Designing a helical minibinder for human C11orf68

This site on the human protein C11orf68 mixes nonpolar methionine, alanine and aromatic side chains with many charged ones, mostly acidic. A binder must cover the oily patches while leaving the charges access to water or polar partners.

Target sequence: EDGFTAEHLAAEAMAADMDPWLVFDARTTPATELDAWLAKYPPSQVTRYGDPGSPNSEPVGWIAVYGQGYSPNSGDVQGLQAAWEALQTSGRPITPGTLRQLAITHHVLSGKWLMHLAPGFKLDHAWAGIARAVVEGQLQVAKVSPRAKEGGRQVICVYTDDFTDRLGVLEADSAIRAAGIKCLLTYKPDVYTYLGIYRANRWHLCPTLYESRFQLGGSARGSRVLDRANNVELT

Starting 105-residue binder: TEDEVRKLFEELIKRFEEAMKRVEELLKKAEEAAKNGDTETAEKYLEEAKYLALKARLIIYILKELAEETGNEEFKRMAEEAKRIIEEAEKRLKEVEEKVKEARS

A model of the two together, with the target as the first chain:
Amino acid sequence: EDGFTAEHLAAEAMAADMDPWLVFDARTTPATELDAWLAKYPPSQVTRYGDPGSPNSEPVGWIAVYGQGYSPNSGDVQGLQAAWEALQTSGRPITPGTLRQLAITHHVLSGKWLMHLAPGFKLDHAWAGIARAVVEGQLQVAKVSPRAKEGGRQVICVYTDDFTDRLGVLEADSAIRAAGIKCLLTYKPDVYTYLGIYRANRWHLCPTLYESRFQLGGSARGSRVLDRANNVELT
Amino acid sequence: TEDEVRKLFEELIKRFEEAMKRVEELLKKAEEAAKNGDTETAEKYLEEAKYLALKARLIIYILKELAEETGNEEFKRMAEEAKRIIEEAEKRLKEVEEKVKEARS
């Protein structure tokens, strides 16, 4: 039933976050090793639980690439969570503006562009393009889900460090498009993730802030970006 | 169904318990490394423990949503107990973090 689908998806995401990751870290690994790493661990062949015949023998939650400039900082997540709990008992309305202010106050500003692709050559090719963009410095951090047992769509996440910096978010969209990605992209601030707020939530909040659609011709960016909260085109 | 929700709740509790066990193991390793003067290794274990504790708290949010949606009092009590467990672990985490900082000097 639709009421618990979000909880099942969230539970699977939490399990993946807690399991080991396969990481190419440009801060400690020469860029010349990237192509061999990509060939060894294509996301369409890395299995979630280490199936026979796959390149991994152990469970893998995520496959990730960290750029040379990556400096992880989740912000004050504990303070954010405490303020969120207090807000829920306060009786005041919970709105997208409320979530934005909590994120700013507690410096939980990161977010990510998401794309969903079926397993196979298109996924592996898209991931390789994103991974190269990260190592070359056009993007900071990306991850891709491994192949699920049932073979559903996989997700690539491309992170940005400040969802309130609209220009920075749009620059990441442009870098994704420059890597040849033509599918729909959606953008979700991490504040929603750290508070456990998913698409089906009791506050009717929409965790997707922006939507990007590939656009032929006319645009230097190569895409058309819509602000979902205000129904305004940004490009 | 009711059976599917209970199975999901029980799976989340199992994951929470596994995460808390790993957090305690990592904190012990961080303390050992700090005692041996290997602060770089101690910090590595500490950061992994912090990450797992963060994810365990997100499990609690899902548990609370399931308890609210079902109205199940047993689920509510279990979610509150998990919350007490993570709060104690977060306190221990801060204590170990201070020990690691002291070992650096």
């Amino acid at each position: 039933e639709d009421g618990f689908t979000a909880e099942h998806l969230a539970a699977e995401a939490m399990a993946a976050d807690m399991d080991p990751w396969l990481v190419f870290d440009a801060r400690t690994t020469p860029a010349t090793e990237l192509d061999a790493w990509l060939a060894k661990y294509p996301p369409s062949q890395v299995t979630r639980y280490g199936d026979p015949g796959s390149p991994n023998s152990e469970p893998v939650g995520w496959i990730a690439v960290y750029g040379q400039g990556y400096s992880p900082n989740s912000g004050d997540v504990q303070g954010l969570q405490a303020a969120w709990e207090a807000l829920q008992t306060s009786g005041r309305p919970i709105t997208p503006g409320t979530l934005r202010q909590l994120a700013i106050t507690h410096h939980v500003l990161s977010g990510k562009w998401l794309m969903h692709l079926a397993p196979g050559f298109k996924l592996d090719h898209a991931w390789a393009g994103i991974a190269r963009a990260v190592v070359e410095g056009q993007l900071q951090v990306a991850k891709v889900s491994p192949r699920a047992k049932e073979g559903g769509r996989q997700v690539i996440c491309v992170y940005t460090d400040d969802f309130t910096d609209r220009l920075g978010v749009l620059e990441a969209d442009s870098a994704i498009r420059a890597a040849g990605i033509k599918c729909l992209l959606t953008y979700k601030p991490d504040v929603y993730t750290y508070l456990g707020i998913y698409r089906a939530n009791r506050w009717h909040l929409c965790p997707t802030l922006y939507e990007s659609r590939f656009q032929l011709g006319g645009s230097a960016r190569g895409s058309r970006v819509l602000d979902r909260a205000n129904n305004v085109e940004l490009t | 169904t009711e059976d599917e929700v209970r199975k999901l709740f029980e799976e989340l509790i199992k994951r929470f318990e596994e995460a808390m066990k790993r957090v305690e193991e990592l904190l012990k390793k961080a303390e050992e490394a700090a005692k041996n003067g290997d602060t770089e290794t101690a910090e590595k274990y500490l950061e992994e423990a912090k990450y797992l504790a963060l994810k365990a708290r997100l499990i609690i949010y899902i548990l609370k949503e399931l308890a609210e949606e079902t109205g199940n009092e047993e689920f509510k009590r279990m979610a509150e107990e998990a919350k007490r467990i993570i709060e104690e672990a977060e306190k221990r985490l801060k204590e170990v973090e201070e020990k690691v900082k002291e070992a650096r000097s």

All structures and changes in binding here are computed, with no confirming measurement. Each trial modifies the baseline, the best design so far, and replacements always refer to the binder.

1. What follows from E11A, R15L and E18R in helix 1? Binder Arg15 touches target Ala15 and pairs with Asp19, but lies near the like-charged Arg48. Neither glutamate makes steady contact. Prediction: The variant is probably a poorer binder, so the baseline stays. Leu15 covers target Ala11, Ala15 and Met18, and binder Arg18 takes over the Asp19 salt bridge. Binder Lys55 and Ile59 lose Met18, but no single cause is clear.

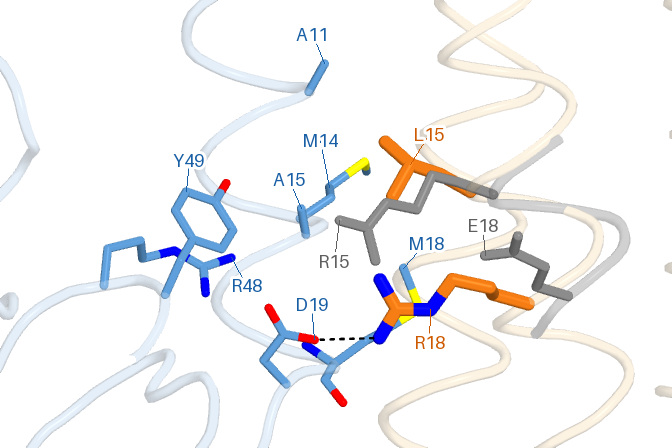
R15L and E18R, old side chains gray and new orange, near target Ala15, Met18 and Asp19 in blue. Here and below, any dashes link polar atoms that lie close in one sampled model; only those that persist from model to model count as bonds in the text.

2. How do L8Q and I62F fare? Leu8 in helix 1 rests against target Glu7 and His8, and Ile62 in helix 2 against target Glu7 and Ala10. Prediction: The pair is inferior by the score and is dropped. Gln8 only grazes target Thr5, while Phe62 adds target Ala6 and Gly196, and the binder shifts. Lost nonpolar packing, extra bulk or both may be responsible.

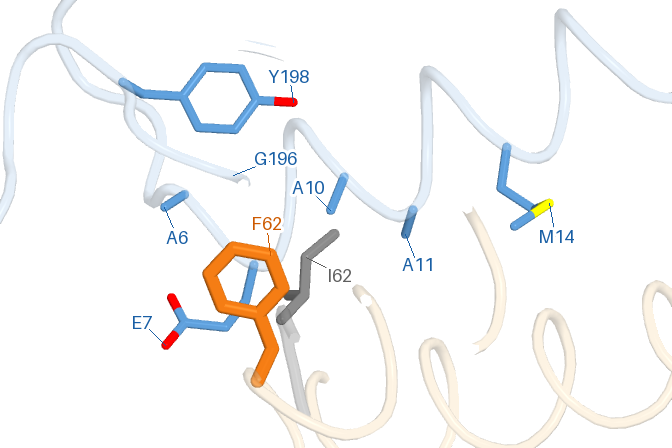
I62F near target Ala6, Glu7, Ala10 and Gly196.

3. What does L58I do in helix 2? Leu58 lies against target Met14 and Tyr194. Prediction: This is a far better predicted binder and becomes the baseline. Ile58 retains only Tyr194. Binder Leu8 gains target Phe4, and binder Glu11 and Arg15 gain target Ala11, while the Asp19 salt bridge disappears. Isoleucine branches nearer the backbone, which may seat both helices more favorably.

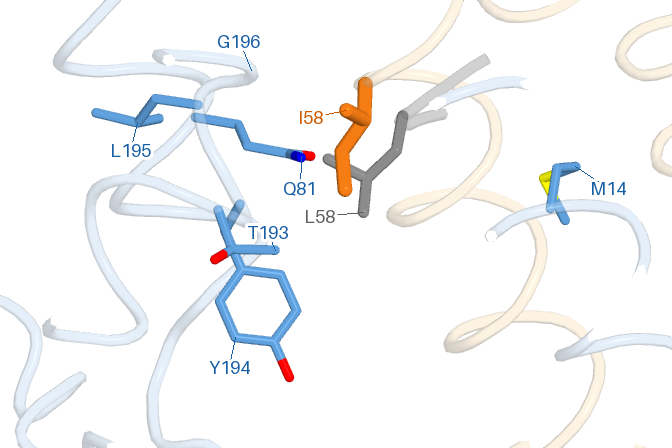
L58I near target Met14 and Tyr194.

4. What comes of L12Y, R15V, A19I and I59M? Leu12 touches target Glu7 and Ala11, while the other three share target Met14. Prediction: The design is about level by the score, and the baseline stands. Tyr12 hydrogen-bonds to the target's Glu7 backbone, Ile19 moves to target Met18, and Val15 and Met59 retain Met14. Packing lost elsewhere may offset the gains.

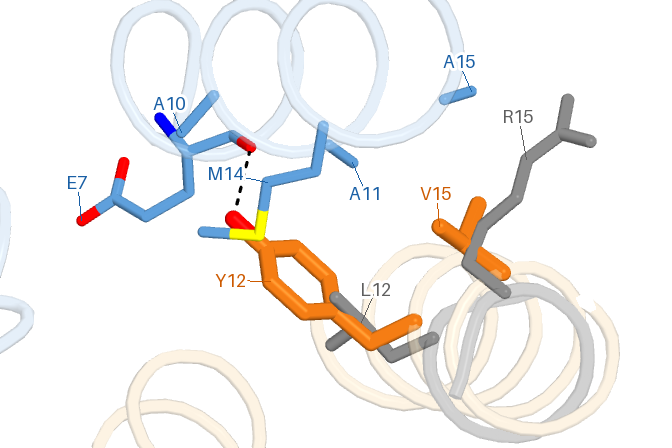
R15V and L12Y near target Glu7, Ala11 and Met14.

5. How does helix 2 respond to Y51H, L52V, Y61W and L66N? Tyr61 sits against target Gln81, Trp84, Glu85 and Leu195, and Leu66 against target Phe4. The other two make scant contact. Prediction: Far inferior by the score, this set is discarded. His51 and Asn66 hydrogen-bond to target Ser74 and Glu7 respectively, but Trp61 lacks tyrosine's bond to the Gln81 backbone. Binder positions 5, 8 and 66 all leave Phe4, a plausible contributor.

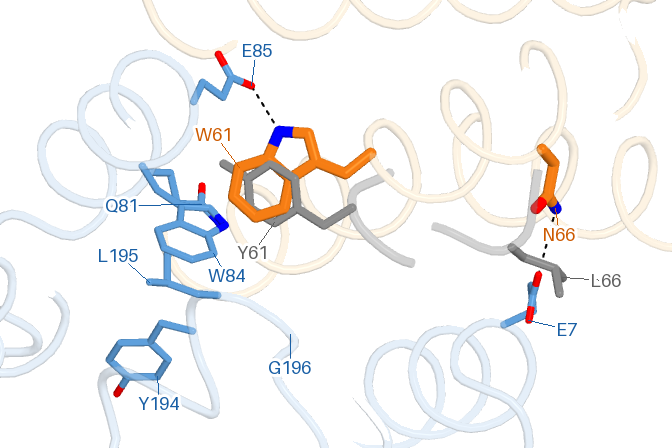
Y61W and L66N near target Glu7, Gln81, Trp84 and Glu85.

6. What happens with E11K, R15L, E18R, L54I and E65Q? The first three positions line the target helix from Ala11 to Met18. Leu54 meets target Val77 and Gln81, and Glu65 pairs with target Arg202. Prediction: A slightly better predicted binder results, and all five replacements carry forward. Lys11 and Arg18 form salt bridges with target Glu12 and Asp19. Leu15 adds target Met18, Ile54 adds target Gln78 and Tyr194, and Gln65 trades the salt bridge for hydrogen bonds. Charge matching and broader packing may help, although R15L and E18R did not suffice in trial 1.

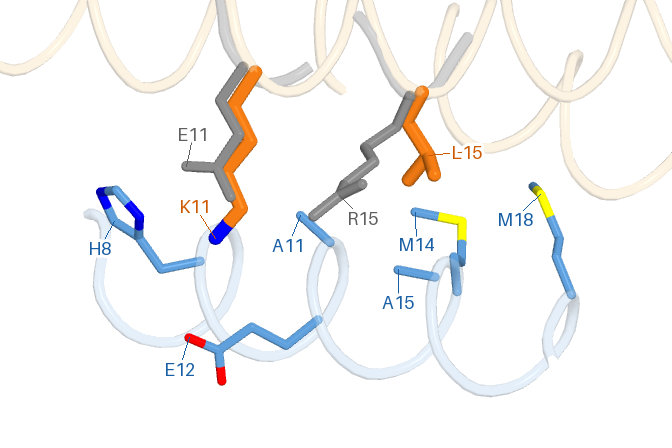
R15L and E11K near target Ala11, Glu12 and Met18.

7. Do K64E and E69Q matter, late in helix 2? Lys64 has no lasting target partner, and Glu69 touches target Phe4. Prediction: The score hardly moves, so neither is kept. Gln69 adds a hydrogen bond to the target's Ala200 backbone, perhaps offset by contacts lost from helix 1. Glu64 remains unengaged.

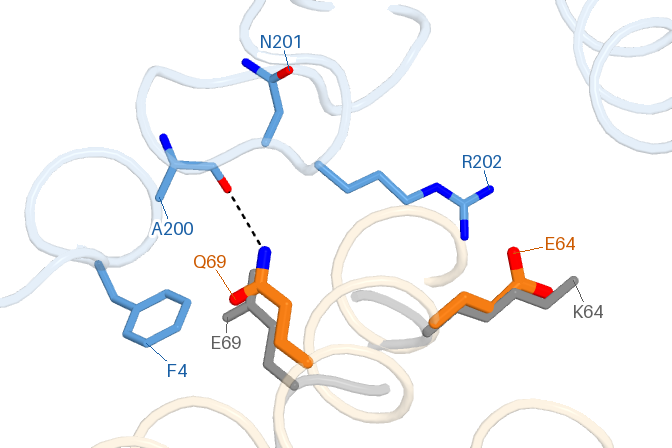
E69Q and K64E, with target Phe4, Ala200 and Arg202.

8. What about L8I with Q65E? Leu8 contacts target Glu7 and His8, while Gln65 hydrogen-bonds to target Glu7 and the Ala200 backbone. Prediction: Computed binding is similar, leaving the baseline in place. Ile8 adds target Phe4 and Glu65 pairs with target Arg202, but lost hydrogen bonds and packing may balance this.

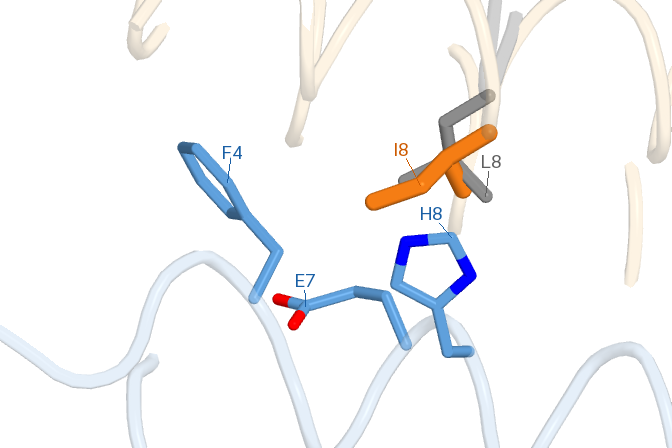
L8I near target Phe4, Glu7 and His8.

9. What does Q65E do alone? Gln65 again starts with target Glu7 and Ala200 as partners. Prediction: The variant is comparable by the score and is not adopted. Glu65 forms a salt bridge with target Arg202, apparently worth about as much as the hydrogen bonds it replaces.

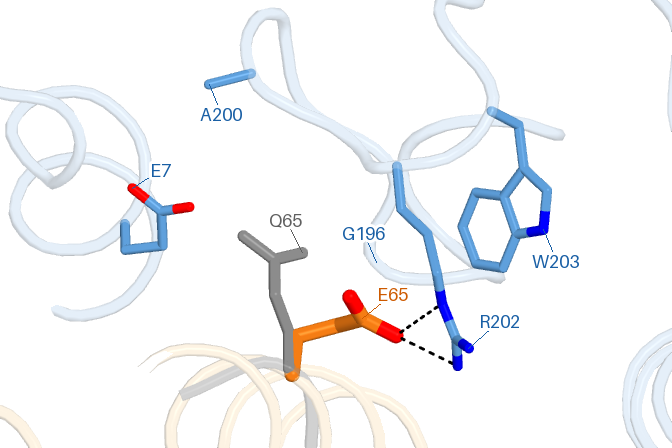
Q65E near target Glu7, Ala200 and Arg202.

10. How does I59V combine with Q65E? Ile59 in helix 2 touches target Met14, and Gln65 has the same partners. Prediction: Expected binding is essentially unchanged, and the baseline holds. Glu65 meets target Arg202 and Trp203. Val59 still reaches Met14, suggesting that isoleucine's extra carbon is dispensable.

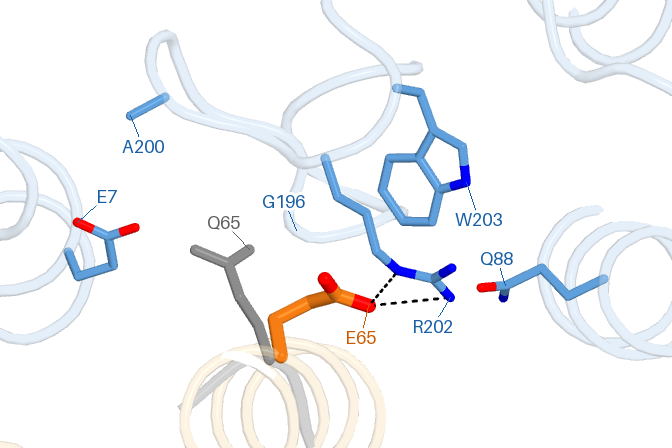
Q65E near target Arg202 and Trp203.

11. What if L66M accompanies Q65E? Leu66 leans on target Phe4, next to Gln65 and its hydrogen bonds. Prediction: This pair roughly ties by the score and is set aside. Glu65 again pairs with target Arg202, and Met66 keeps Phe4 covered, probably serving as an equivalent nonpolar partner.

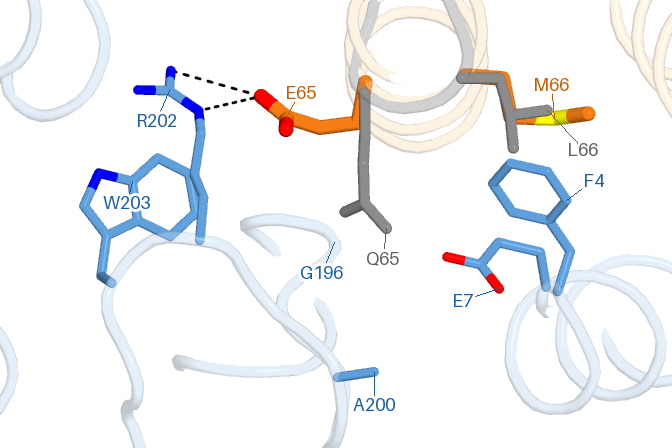
Q65E and L66M near target Phe4 and Arg202.

12. Where do E4A, A19M, Y51W and K64E lead? Glu4 lies near the like-charged target Asp2, Ala19 touches target Met18, Tyr51 skims target Asp17, and Lys64 is unengaged. Prediction: Slightly superior by the score, this design becomes the baseline. Ala4 rests on Asp2, Met19 spans target Met14 and Met18, and Trp51 covers target Ser74, Val77 and Tyr194. Glu64 finds no steady partner. Reduced repulsion and fuller packing may both contribute.

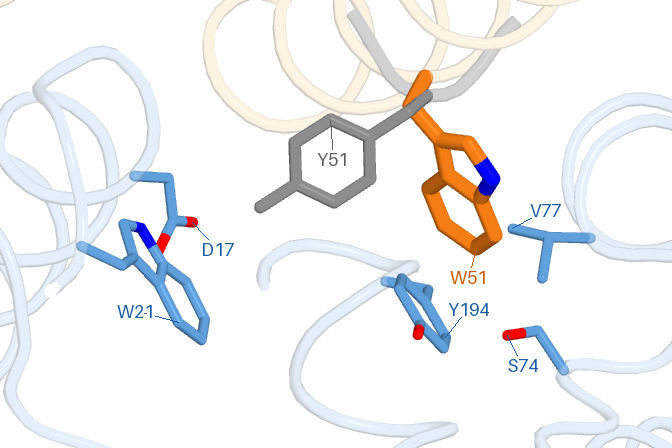
Y51W near target Ser74, Val77 and Tyr194.

13. What results from R18W, R57H and Q65T? Arg18 touches target Met18, Arg57 contacts target Gln81 and pairs with Glu85, and Gln65 meets target Ala200 and Asn201. Prediction: Modelled binding is much the same, so the baseline remains. Trp18 keeps Met18, His57 hydrogen-bonds to Glu85, and Thr65 scarcely reaches Ala200. These positions appear tolerant.

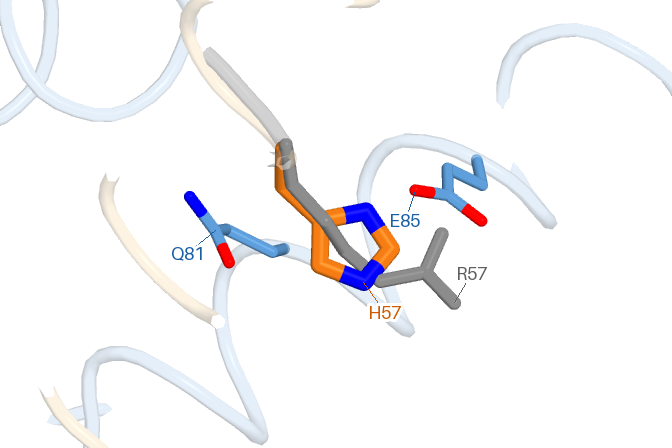
R57H near target Gln81 and Glu85.

14. How do A4H and R57H compare with the baseline? Ala4 contacts target Asp2, and Arg57 engages target Gln81 and Glu85. Prediction: They are about even by the score and are not retained. Both histidines keep those partners, with a hydrogen bond to Glu85 seemingly standing in for the salt bridge.

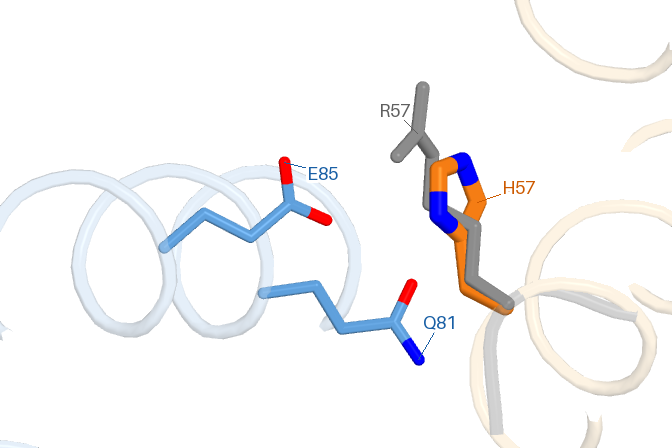
R57H beside target Gln81 and Glu85.

The overall best comes from trial 12 and is a far better predicted binder than the start, with a confidently modelled interface. It carries E4A, E11K, R15L, E18R, A19M, Y51W, L54I, L58I, K64E and E65Q.

Final sequence: TEDAVRKLFEKLIKLFERMMKRVEELLKKAEEAAKNGDTETAEKYLEEAKWLAIKARIIIYILEQLAEETGNEEFKRMAEEAKRIIEEAEKRLKEVEEKVKEARS

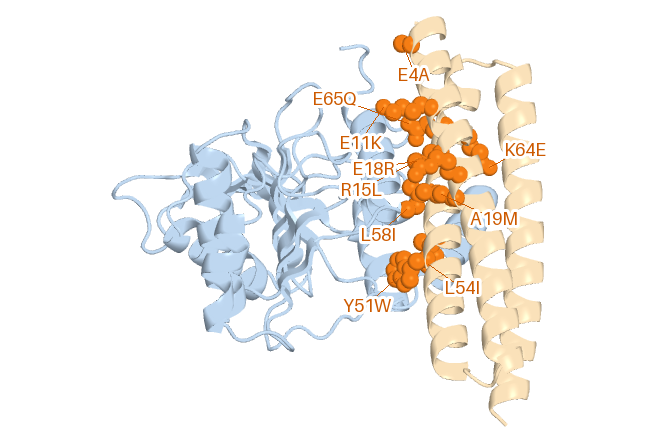
The final complex, with target pale blue, binder pale orange and changed side chains as orange spheres.

The predictions favor two helices presenting a closely fitted nonpolar face. Binder Ile58, against target Met14 and Tyr194, has the clearest individual support. Gains made in groups support nonpolar residues at binder 15 and 19 along the target's Ala11 to Met18 stretch, and binder Trp51 and Ile54 around target Val77. They also support positive charge at binder 11 and 18 and a neutral residue at 4, all near target acids.

Binder positions 57 and 65 accept several polar side chains, and 59 several nonpolar ones. Although the losses involve combined replacements, they suggest keeping binder Tyr61 and nonpolar residues at 8 and 66, and avoiding both an uncovered target Phe4 and aromatic bulk at binder 62.